Designing a nanobody against the phage gp6-like head-tail connector protein

Target sequence: MTDYAFYMTVYLGDSIPQEDFDRLAKRAEEQIARYKRIYRVDAPDANSENMAICAMADALYYFETAQNGGIVTSSSIGSVSSSQKTDAIDISPKAQAAELYRCACQYLDIYRGCSLC

Starting nanobody, numbered sequentially along the chain: QVQLVESGGGLAQAGGSLRLSCAASGRISSTLRVAWFRQPPGKEREFVAAGSLYGVRSYYADSVKGRFTISRDNAKNTVYLQMNSLKPEDTAVYYCAAREGHLSYDEEEYDYWGQGTQVTVSS

Computed backbone of the complex, before any changes:
């Protein structure tokens, strides 16, 4: 189990408050379990899965903050305002799933068919 | 692919201040870590400070704690290094570097590097 002490002292995390970490880590663990049901997943080192959980928890927190912080992505009624700069963050479910997968691949070897991710 | 551009270096008096900027562009991920390293004349490059672009905490080398501060402008994908109470020993080329995921104090773990900006502190 990845805990907040690991996040702070090994991963050297700087984003997630203690009160939010366990639930985000749990969501990351569940997603890794789904990858393992679908793909072959290898952890090169003893800490690899825990590091992946931390990176995925960071990504989940990032998306929650974007959603809850009121950052306008495509909120203009029926149109995109050019005054929103170029920093619109794609928070669609597809974009979130892709980012979680990318984070997992930083630490885990995920084989999709004959290819390493 | 991430590109990093440093700016803000120059000449300062001992006790003075400078602010360095590291502007990131390209594919900016949710887990990007930005670090400042410096290379003093005739010495190896050393860690100065680091944090994620979206984080609320920062990590500092002991030699700069209390004098240097990281701040961020997420809208510009820019990390700043505010350098106060400058000493001649702070004279170095300052580099920003970036990596995905966990923070590292080891320069060899960073994948993206800026060109460097010279900071010179005179007495």
């Amino acid at each position: 189990m990845t805990d907040y002490a690991f996040y702070m002292t090994v991963y050297l995390g700087d984003s997630i408050p203690q009160e939010d970490f366990d639930r985000l880590a749990k969501r990351a663990e569940e997603q890794i379990a789904r990858y393992k049901r679908i793909y072959r997943v290898d952890a090169p080192d003893a800490n690899s899965e825990n590091m992946a959980i931390c990176a995925m928890a960071d990504a989940l927190y990032y998306f929650e903050t974007a959603q809850n912080g009121g950052i306008v992505t495509s909120s203009s009624i029926g149109s995109v305002s050019s005054s929103q700069k170029t920093d619109a963050i794609d928070i669609s479910p597809k974009a979130q799933a892709a980012e979680l997968y990318r984070c997992a691949c930083q630490y885990l070897d995920i084989y999709r068919g004959c290819s390493l991710c | 692919q991430v590109q990093l551009v440093e700016s803000g270096g120059g000449l300062a008096q001992a006790g003075g201040s400078l602010r360095l900027s590291c502007a990131a562009s390209g594919r900016i991920s949710s887990t990007l870590r930005v670090a400042w390293f410096r290379q003093p004349p005739g010495k190896e490059r050393e860690f100065v400070a680091a944090g994620s672009l979206y984080g609320v905490r920062s990590y500092y080398a002991d030699s700069v704690k209390g004098r240097f501060t990281i701040s961020r402008d997420n809208a510009k994908n820019t990390v700043y290094l505010q350098m106060n109470s400058l000493k001649p020993e702070d004279t170095a080329v300052y580099y920003c570097a970036a990596r995905e995921g966990h923070l590292s104090y080891d320069e060899e773990e960073y994948d993206y590097w800026g060109q460097g900006t010279q900071v010179t502190v005179s007495s």

All structures and binding changes described here come from computer predictions, not from measurements.

What does S30N do in CDR1, where the binder's Ser30 lies against target Ala59, Tyr62 and Glu99 and hydrogen-bonds to Glu99?

Result: Predicted affinity decreases. Asn30 touches only Tyr62, and the lost bonds to Glu99 probably matter. Two links elsewhere also disappear, including the salt bridge from framework Arg72 to target Asp14. The starting design remains the current lead.

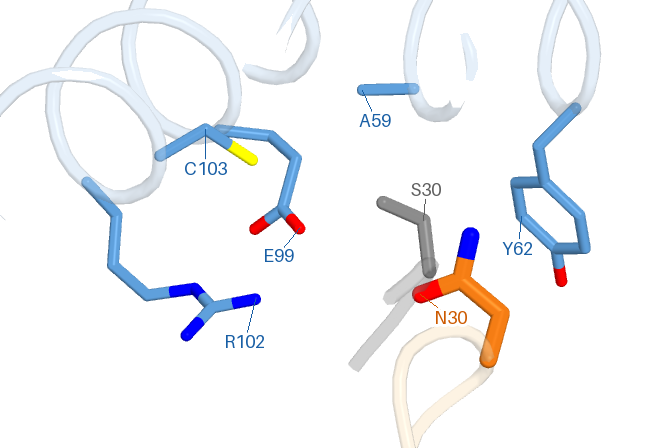
S30N near target Ala59, Tyr62 and Glu99, with the old side chain gray, the new one orange and target residues blue. Each close-up shows one of several predicted models, with close polar atoms joined by dashes; the text follows the consensus of the predictions, so the two can differ.

What if S30V is paired with S52Y, replacing the CDR2 serine that hydrogen-bonds to target Asp14 and Ser15?

Result: The pair is predicted to be very damaging, and no reliable binding arrangement emerges. Both small hydroxyl side chains are gone, but their separate costs cannot be told apart.

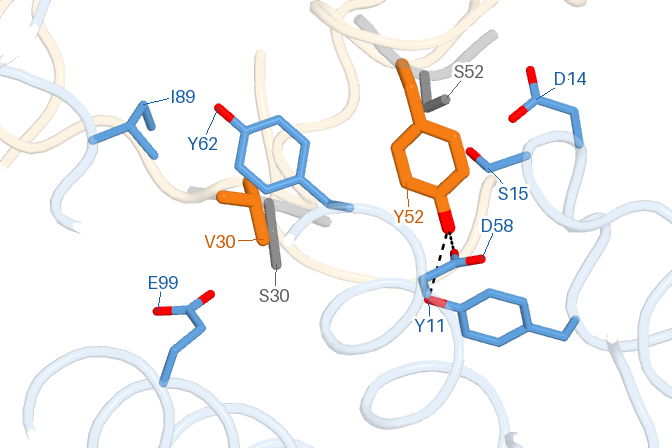
S30V and S52Y with target Asp14, Ser15, Tyr62 and Glu99.

How does G55K fare in CDR2, where the glycine only grazes target Asp14 and Ser15?

Result: It is computed to be unfavorable. Lys55 finds no lasting partner, the binder shifts, and its Ser52 loses its bonds to Asp14. The loop may need glycine's compactness or backbone freedom.

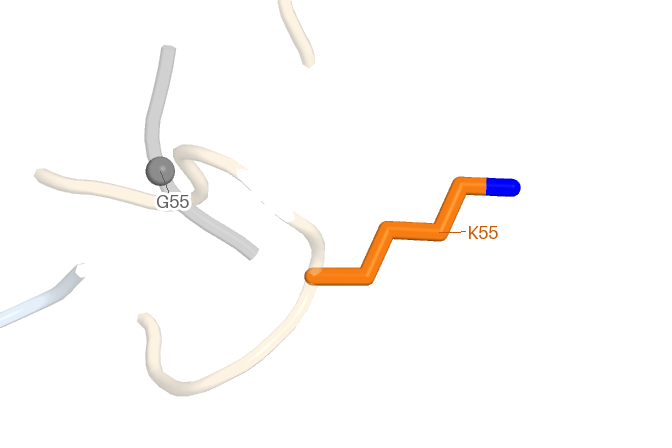
G55K, with the old binder laid onto the new pose and no target residue near enough to draw.

What follows from S29F with R99N, when CDR1 Ser29 hydrogen-bonds to target Arg102 and CDR3 Arg99 just brushes target Tyr107?

Result: Predicted affinity decreases sharply, with no dependable model of the complex. Phenylalanine cannot reproduce the serine hydroxyl's bond, though either replacement could be responsible.

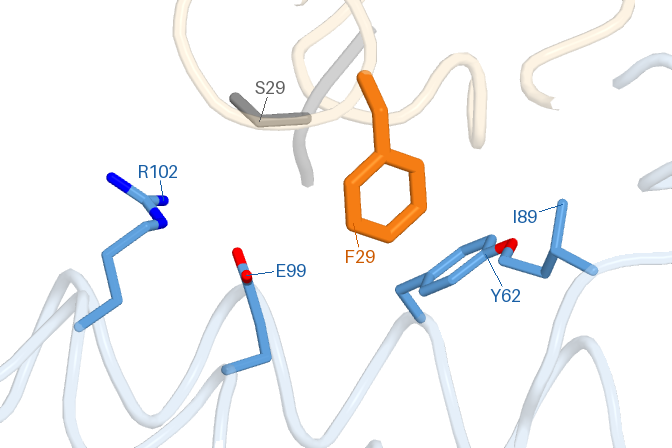
S29F near target Tyr62, Glu99 and Arg102.

What happens when S52Y, at the serine bonded to target Asp14 and Ser15, comes with G101T, at a CDR3 glycine lightly touching target Tyr11, Gln106 and Tyr107?

Result: This candidate is predicted to be damaging. Tyr52 rests against Asp14 without the hydrogen bonds, Thr101 only skims Gln106, and the binder repositions. The ring may be too large for the serine's place, though this pairing does not isolate it.

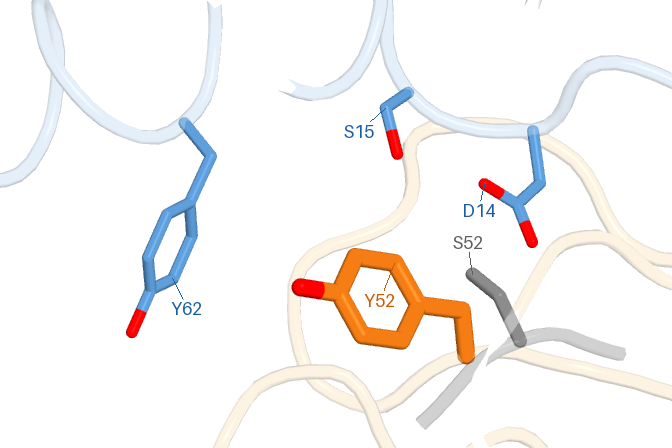
S52Y with target Asp14, Ser15 and Tyr62.

What is the effect of Y105T in CDR3, where the tyrosine leans on target Leu12?

Result: Predicted affinity decreases. Thr105 makes no consistent contact, probably because it is too short to cover the greasy leucine.

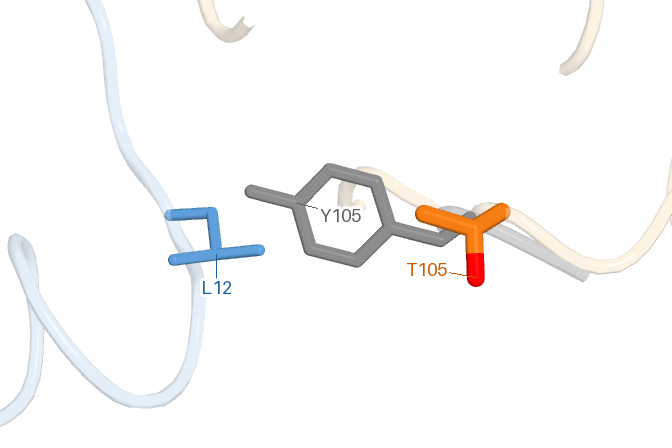
Y105T beside target Leu12.

How do R57M and E100Y behave together? CDR2 Arg57 lies against target Met8 and Asp14 and bonds to the Gly13 and Asp14 backbone, while CDR3 Glu100 forms a salt bridge with target Arg102.

Result: The pair is predicted to be tolerated, with no clear gain, and is not kept. Met57 retains the packing and the backbone bond to Asp14, while Tyr100 trades the salt bridge for a backbone bond to target Gln106. Neither original charge appears essential.

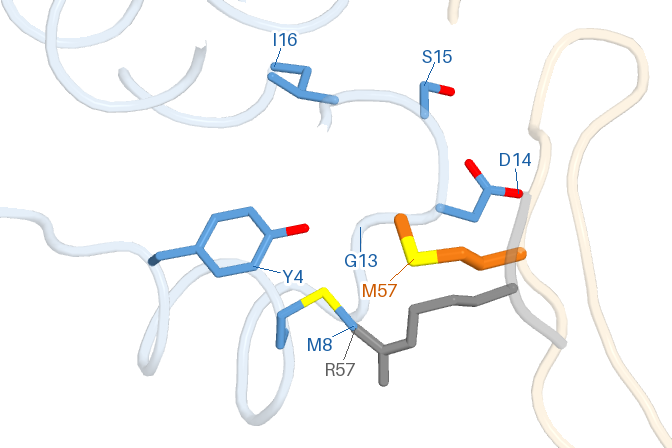
R57M with target Met8, Gly13 and Asp14.

What about S52T with Y54F in CDR2, where Ser52 bonds to target Asp14 and Ser15, and Tyr54 sits against target Tyr62?

Result: The combination is computed to be unfavorable. Thr52 still bonds to Asp14 and Phe54 still meets Tyr62, but the Ser15 bond and the binder's Arg72 salt bridge are lost. Even modest changes may disturb the fit around Asp14.

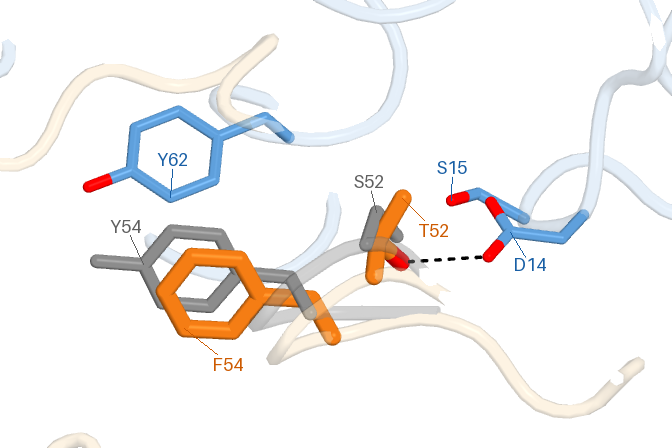
Y54F and S52T with target Asp14, Ser15 and Tyr62.

What if G55K, at the glycine bordering target Asp14 and Ser15, joins Y105I, at the tyrosine covering target Leu12?

Result: Predicted affinity decreases steeply, and the binder cannot be placed with confidence. G55K was already unfavorable alone, and shortening residue 105 may add to the cost.

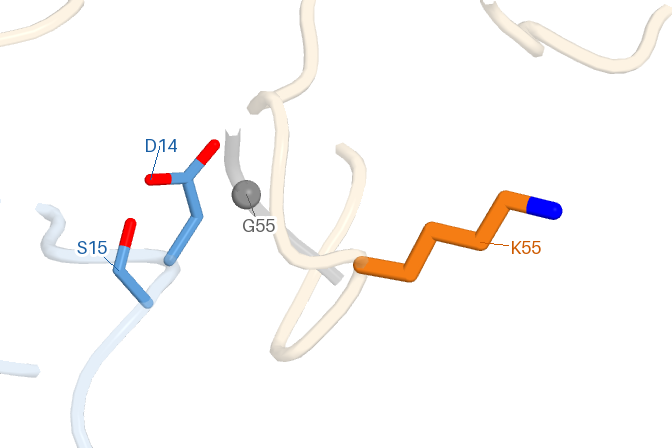
G55K near target Asp14 and Ser15, with the variant laid onto the earlier design's pose.

What does R33Q do in CDR1, where the arginine hydrogen-bonds to the backbone of target Leu12?

Result: It is predicted to be severely damaging, leaving no trustworthy pose. Glutamine is shorter and uncharged, so arginine's reach, its charge or both are probably needed.

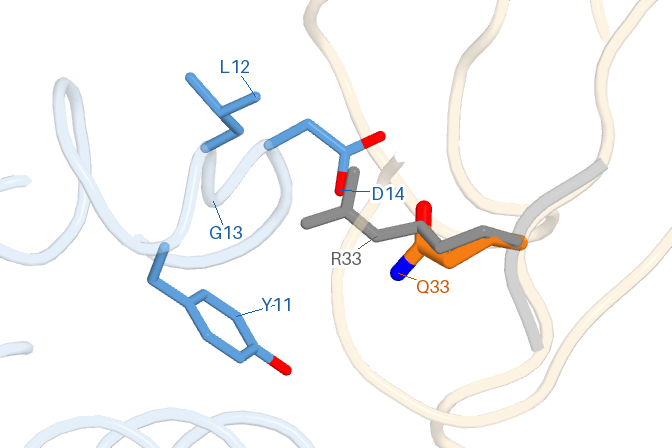
R33Q with target Tyr11, Leu12, Gly13 and Asp14.

How does S29D fare with Y54N, replacing the serine bonded to target Arg102 and the ring next to target Tyr62?

Result: The pair is computed to be highly unfavorable. An aspartate could in principle pair with Arg102, but no convincing complex forms to show this, and the loss cannot be assigned to either replacement.

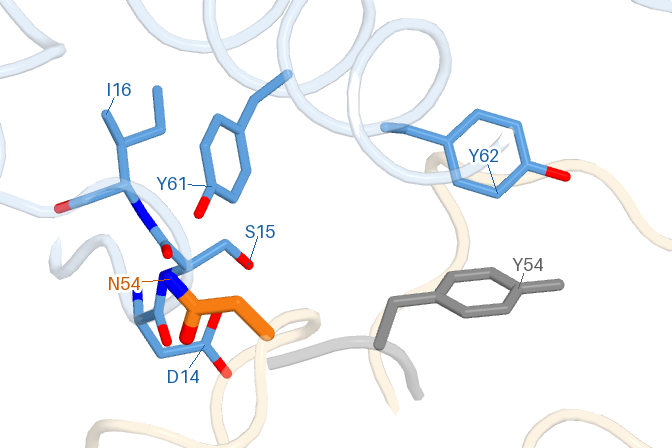
Y54N near target Ser15, Tyr61 and Tyr62, with the variant laid onto the earlier design's pose.

What comes of L103F in CDR3, where the leucine nestles against target Leu12 and shares a backbone hydrogen bond with target Tyr11?

Result: Predicted affinity decreases greatly. Phe103 touches Leu12 and Asp14, but the backbone bond is gone. The ring may be too bulky for this spot.

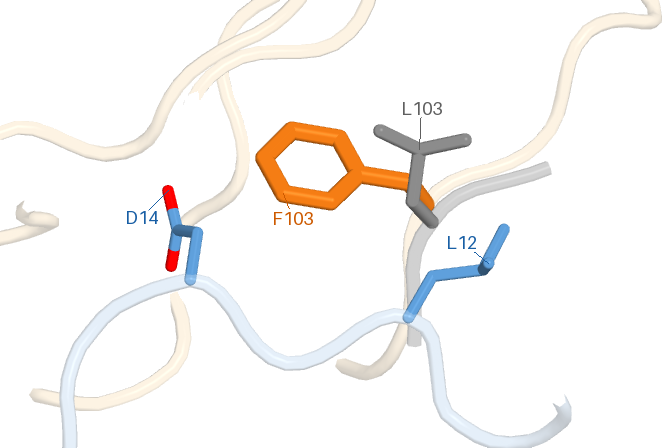
L103F with target Leu12 and Asp14.

What does S30Y do at the serine that meets target Ala59 and Tyr62 and bonds to Glu99?

Result: It is predicted to be advantageous and becomes the current lead. Tyr30 contacts all three residues and keeps a hydrogen bond to Glu99, which asparagine did not. Its broad ring probably fills this helical surface better, outweighing lost links from binder Thr31 and Glu100 to target Arg102.

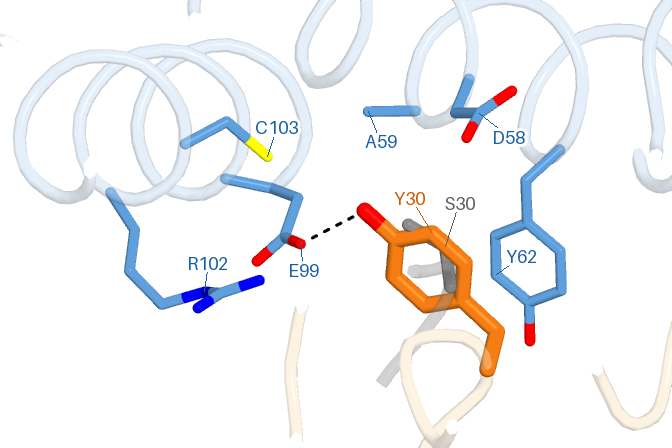
S30Y with target Ala59, Tyr62 and Glu99.

On this new background, what is the effect of G51E, at a CDR2 glycine in faint contact with target Asp14?

Result: It is computed to be strongly unfavorable, with no credible docking. Glutamate would bring bulk and a like charge close to Asp14, and either could explain the loss.

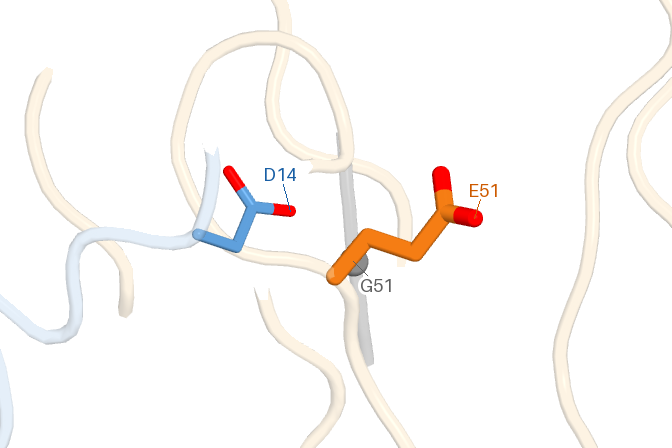
G51E near target Asp14, with the variant laid onto the earlier design's pose.

How does Y54H fare on its own, at the tyrosine resting on target Tyr62?

Result: It is predicted to be tolerated, and the current lead stays. His54 gives up the Tyr62 contact and only brushes target Ser15, suggesting that this ring pairing contributes little in the current lead.

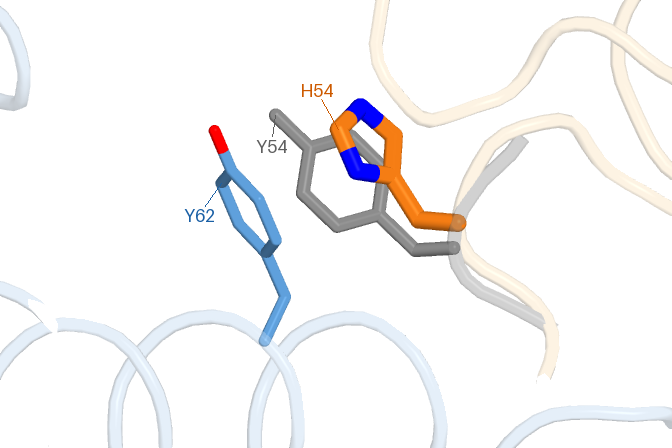
Y54H beside target Tyr62.

What about R27E with L103I, where CDR1 Arg27 has no regular target partner and Leu103 lies against target Leu12?

Result: Predicted affinity increases, and both replacements enter the current lead. Glu27 also stays clear of the target and Ile103 still meets Leu12, so the contacts do not explain the gain or reveal which replacement earns it.

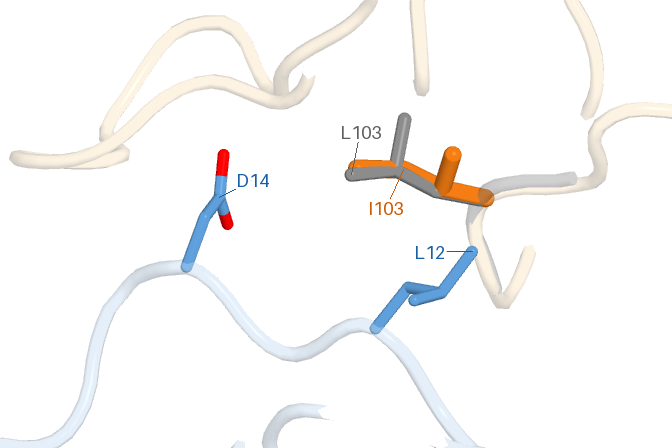
L103I with target Leu12 and Asp14.

What does H102V do in CDR3, where the histidine fits against target Tyr11, Met51 and Tyr107 and hydrogen-bonds to Tyr107?

Result: It is predicted to be damaging. Val102 reaches only Tyr11, and the binder shifts, pulling its Ile103 off target Leu12. This site seems to need histidine's larger, polar ring.

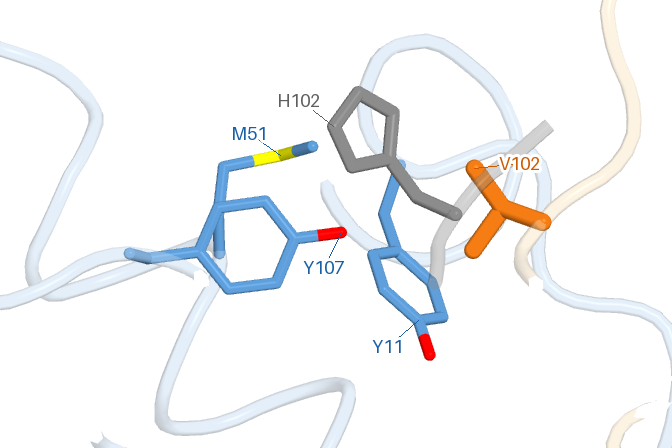
H102V with target Tyr11, Met51 and Tyr107.

What follows from G55Y with Y59W in CDR2? Gly55 borders target Asp14 and Ser15, while Tyr59 lies along target Leu12 and Gly13 and bonds to the backbone of Met8 and Gly13.

Result: Predicted affinity decreases markedly. Tyr55 makes only glancing contacts, Trp59 touches Met8 and Leu12 without either hydrogen bond, and the binder moves. Crowding at 55 and the missing hydroxyl at 59 are both plausible causes.

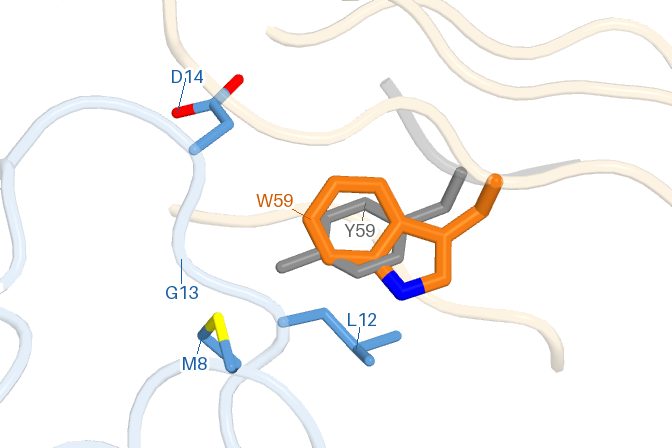
Y59W with target Met8, Leu12 and Gly13.

How does V56F behave in CDR2, where the valine shares a backbone hydrogen bond with target Asp14?

Result: It is computed to be neutral and is not adopted. Phe56 keeps that bond and spreads across target Asp14, Ser15, Ile16 and Pro17, yet the added contact brings no clear benefit.

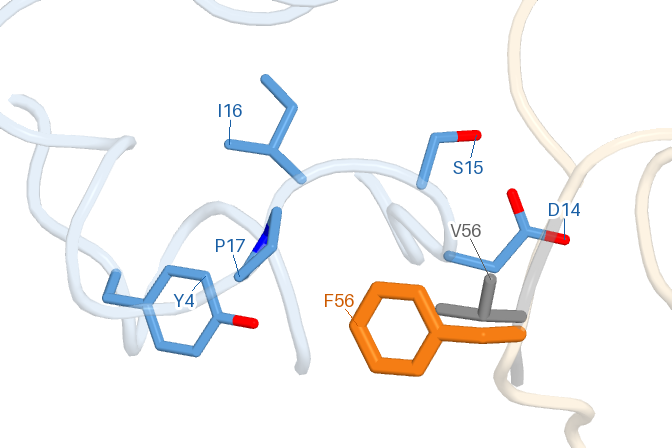
V56F with target Asp14, Ser15, Ile16 and Pro17.

The best design overall carries R27E, S30Y and L103I. Its predicted affinity is far higher than that of the start, and its interface is modelled with confidence.

Final sequence: QVQLVESGGGLAQAGGSLRLSCAASGEISYTLRVAWFRQPPGKEREFVAAGSLYGVRSYYADSVKGRFTISRDNAKNTVYLQMNSLKPEDTAVYYCAAREGHISYDEEEYDYWGQGTQVTVSS

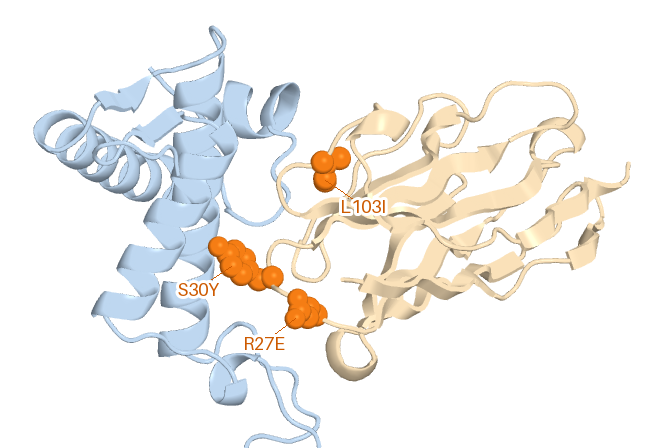
The final complex, with the target pale blue, the binder pale orange and the changed side chains as orange spheres.

What does this target want from a binder? The predictions favor a close hold on its Leu12 to Ser15 loop. Target Asp14 is held by a small hydroxyl side chain at binder position 52, the backbone of 56 and 57, and the charge of Arg72. Target Leu12 suits tyrosines at binder positions 59 and 105 and an aliphatic residue at 103, where isoleucine did best in company with Glu27.

On the target's helices, the predictions favor binder Tyr30 against Ala59, Tyr62 and Glu99, binder His102 against Tyr11, Met51 and Tyr107, and binder Arg33, which in the final model bonds to Tyr11 and forms a salt bridge with Asp58.

Binder positions 54, 56, 57 and 100 accept some change without predicted gain. The predictions argue against replacing the glycines at 51 and 55 with large or charged residues, putting phenylalanine at 103, or shortening the side chains at 33, 102 and 105.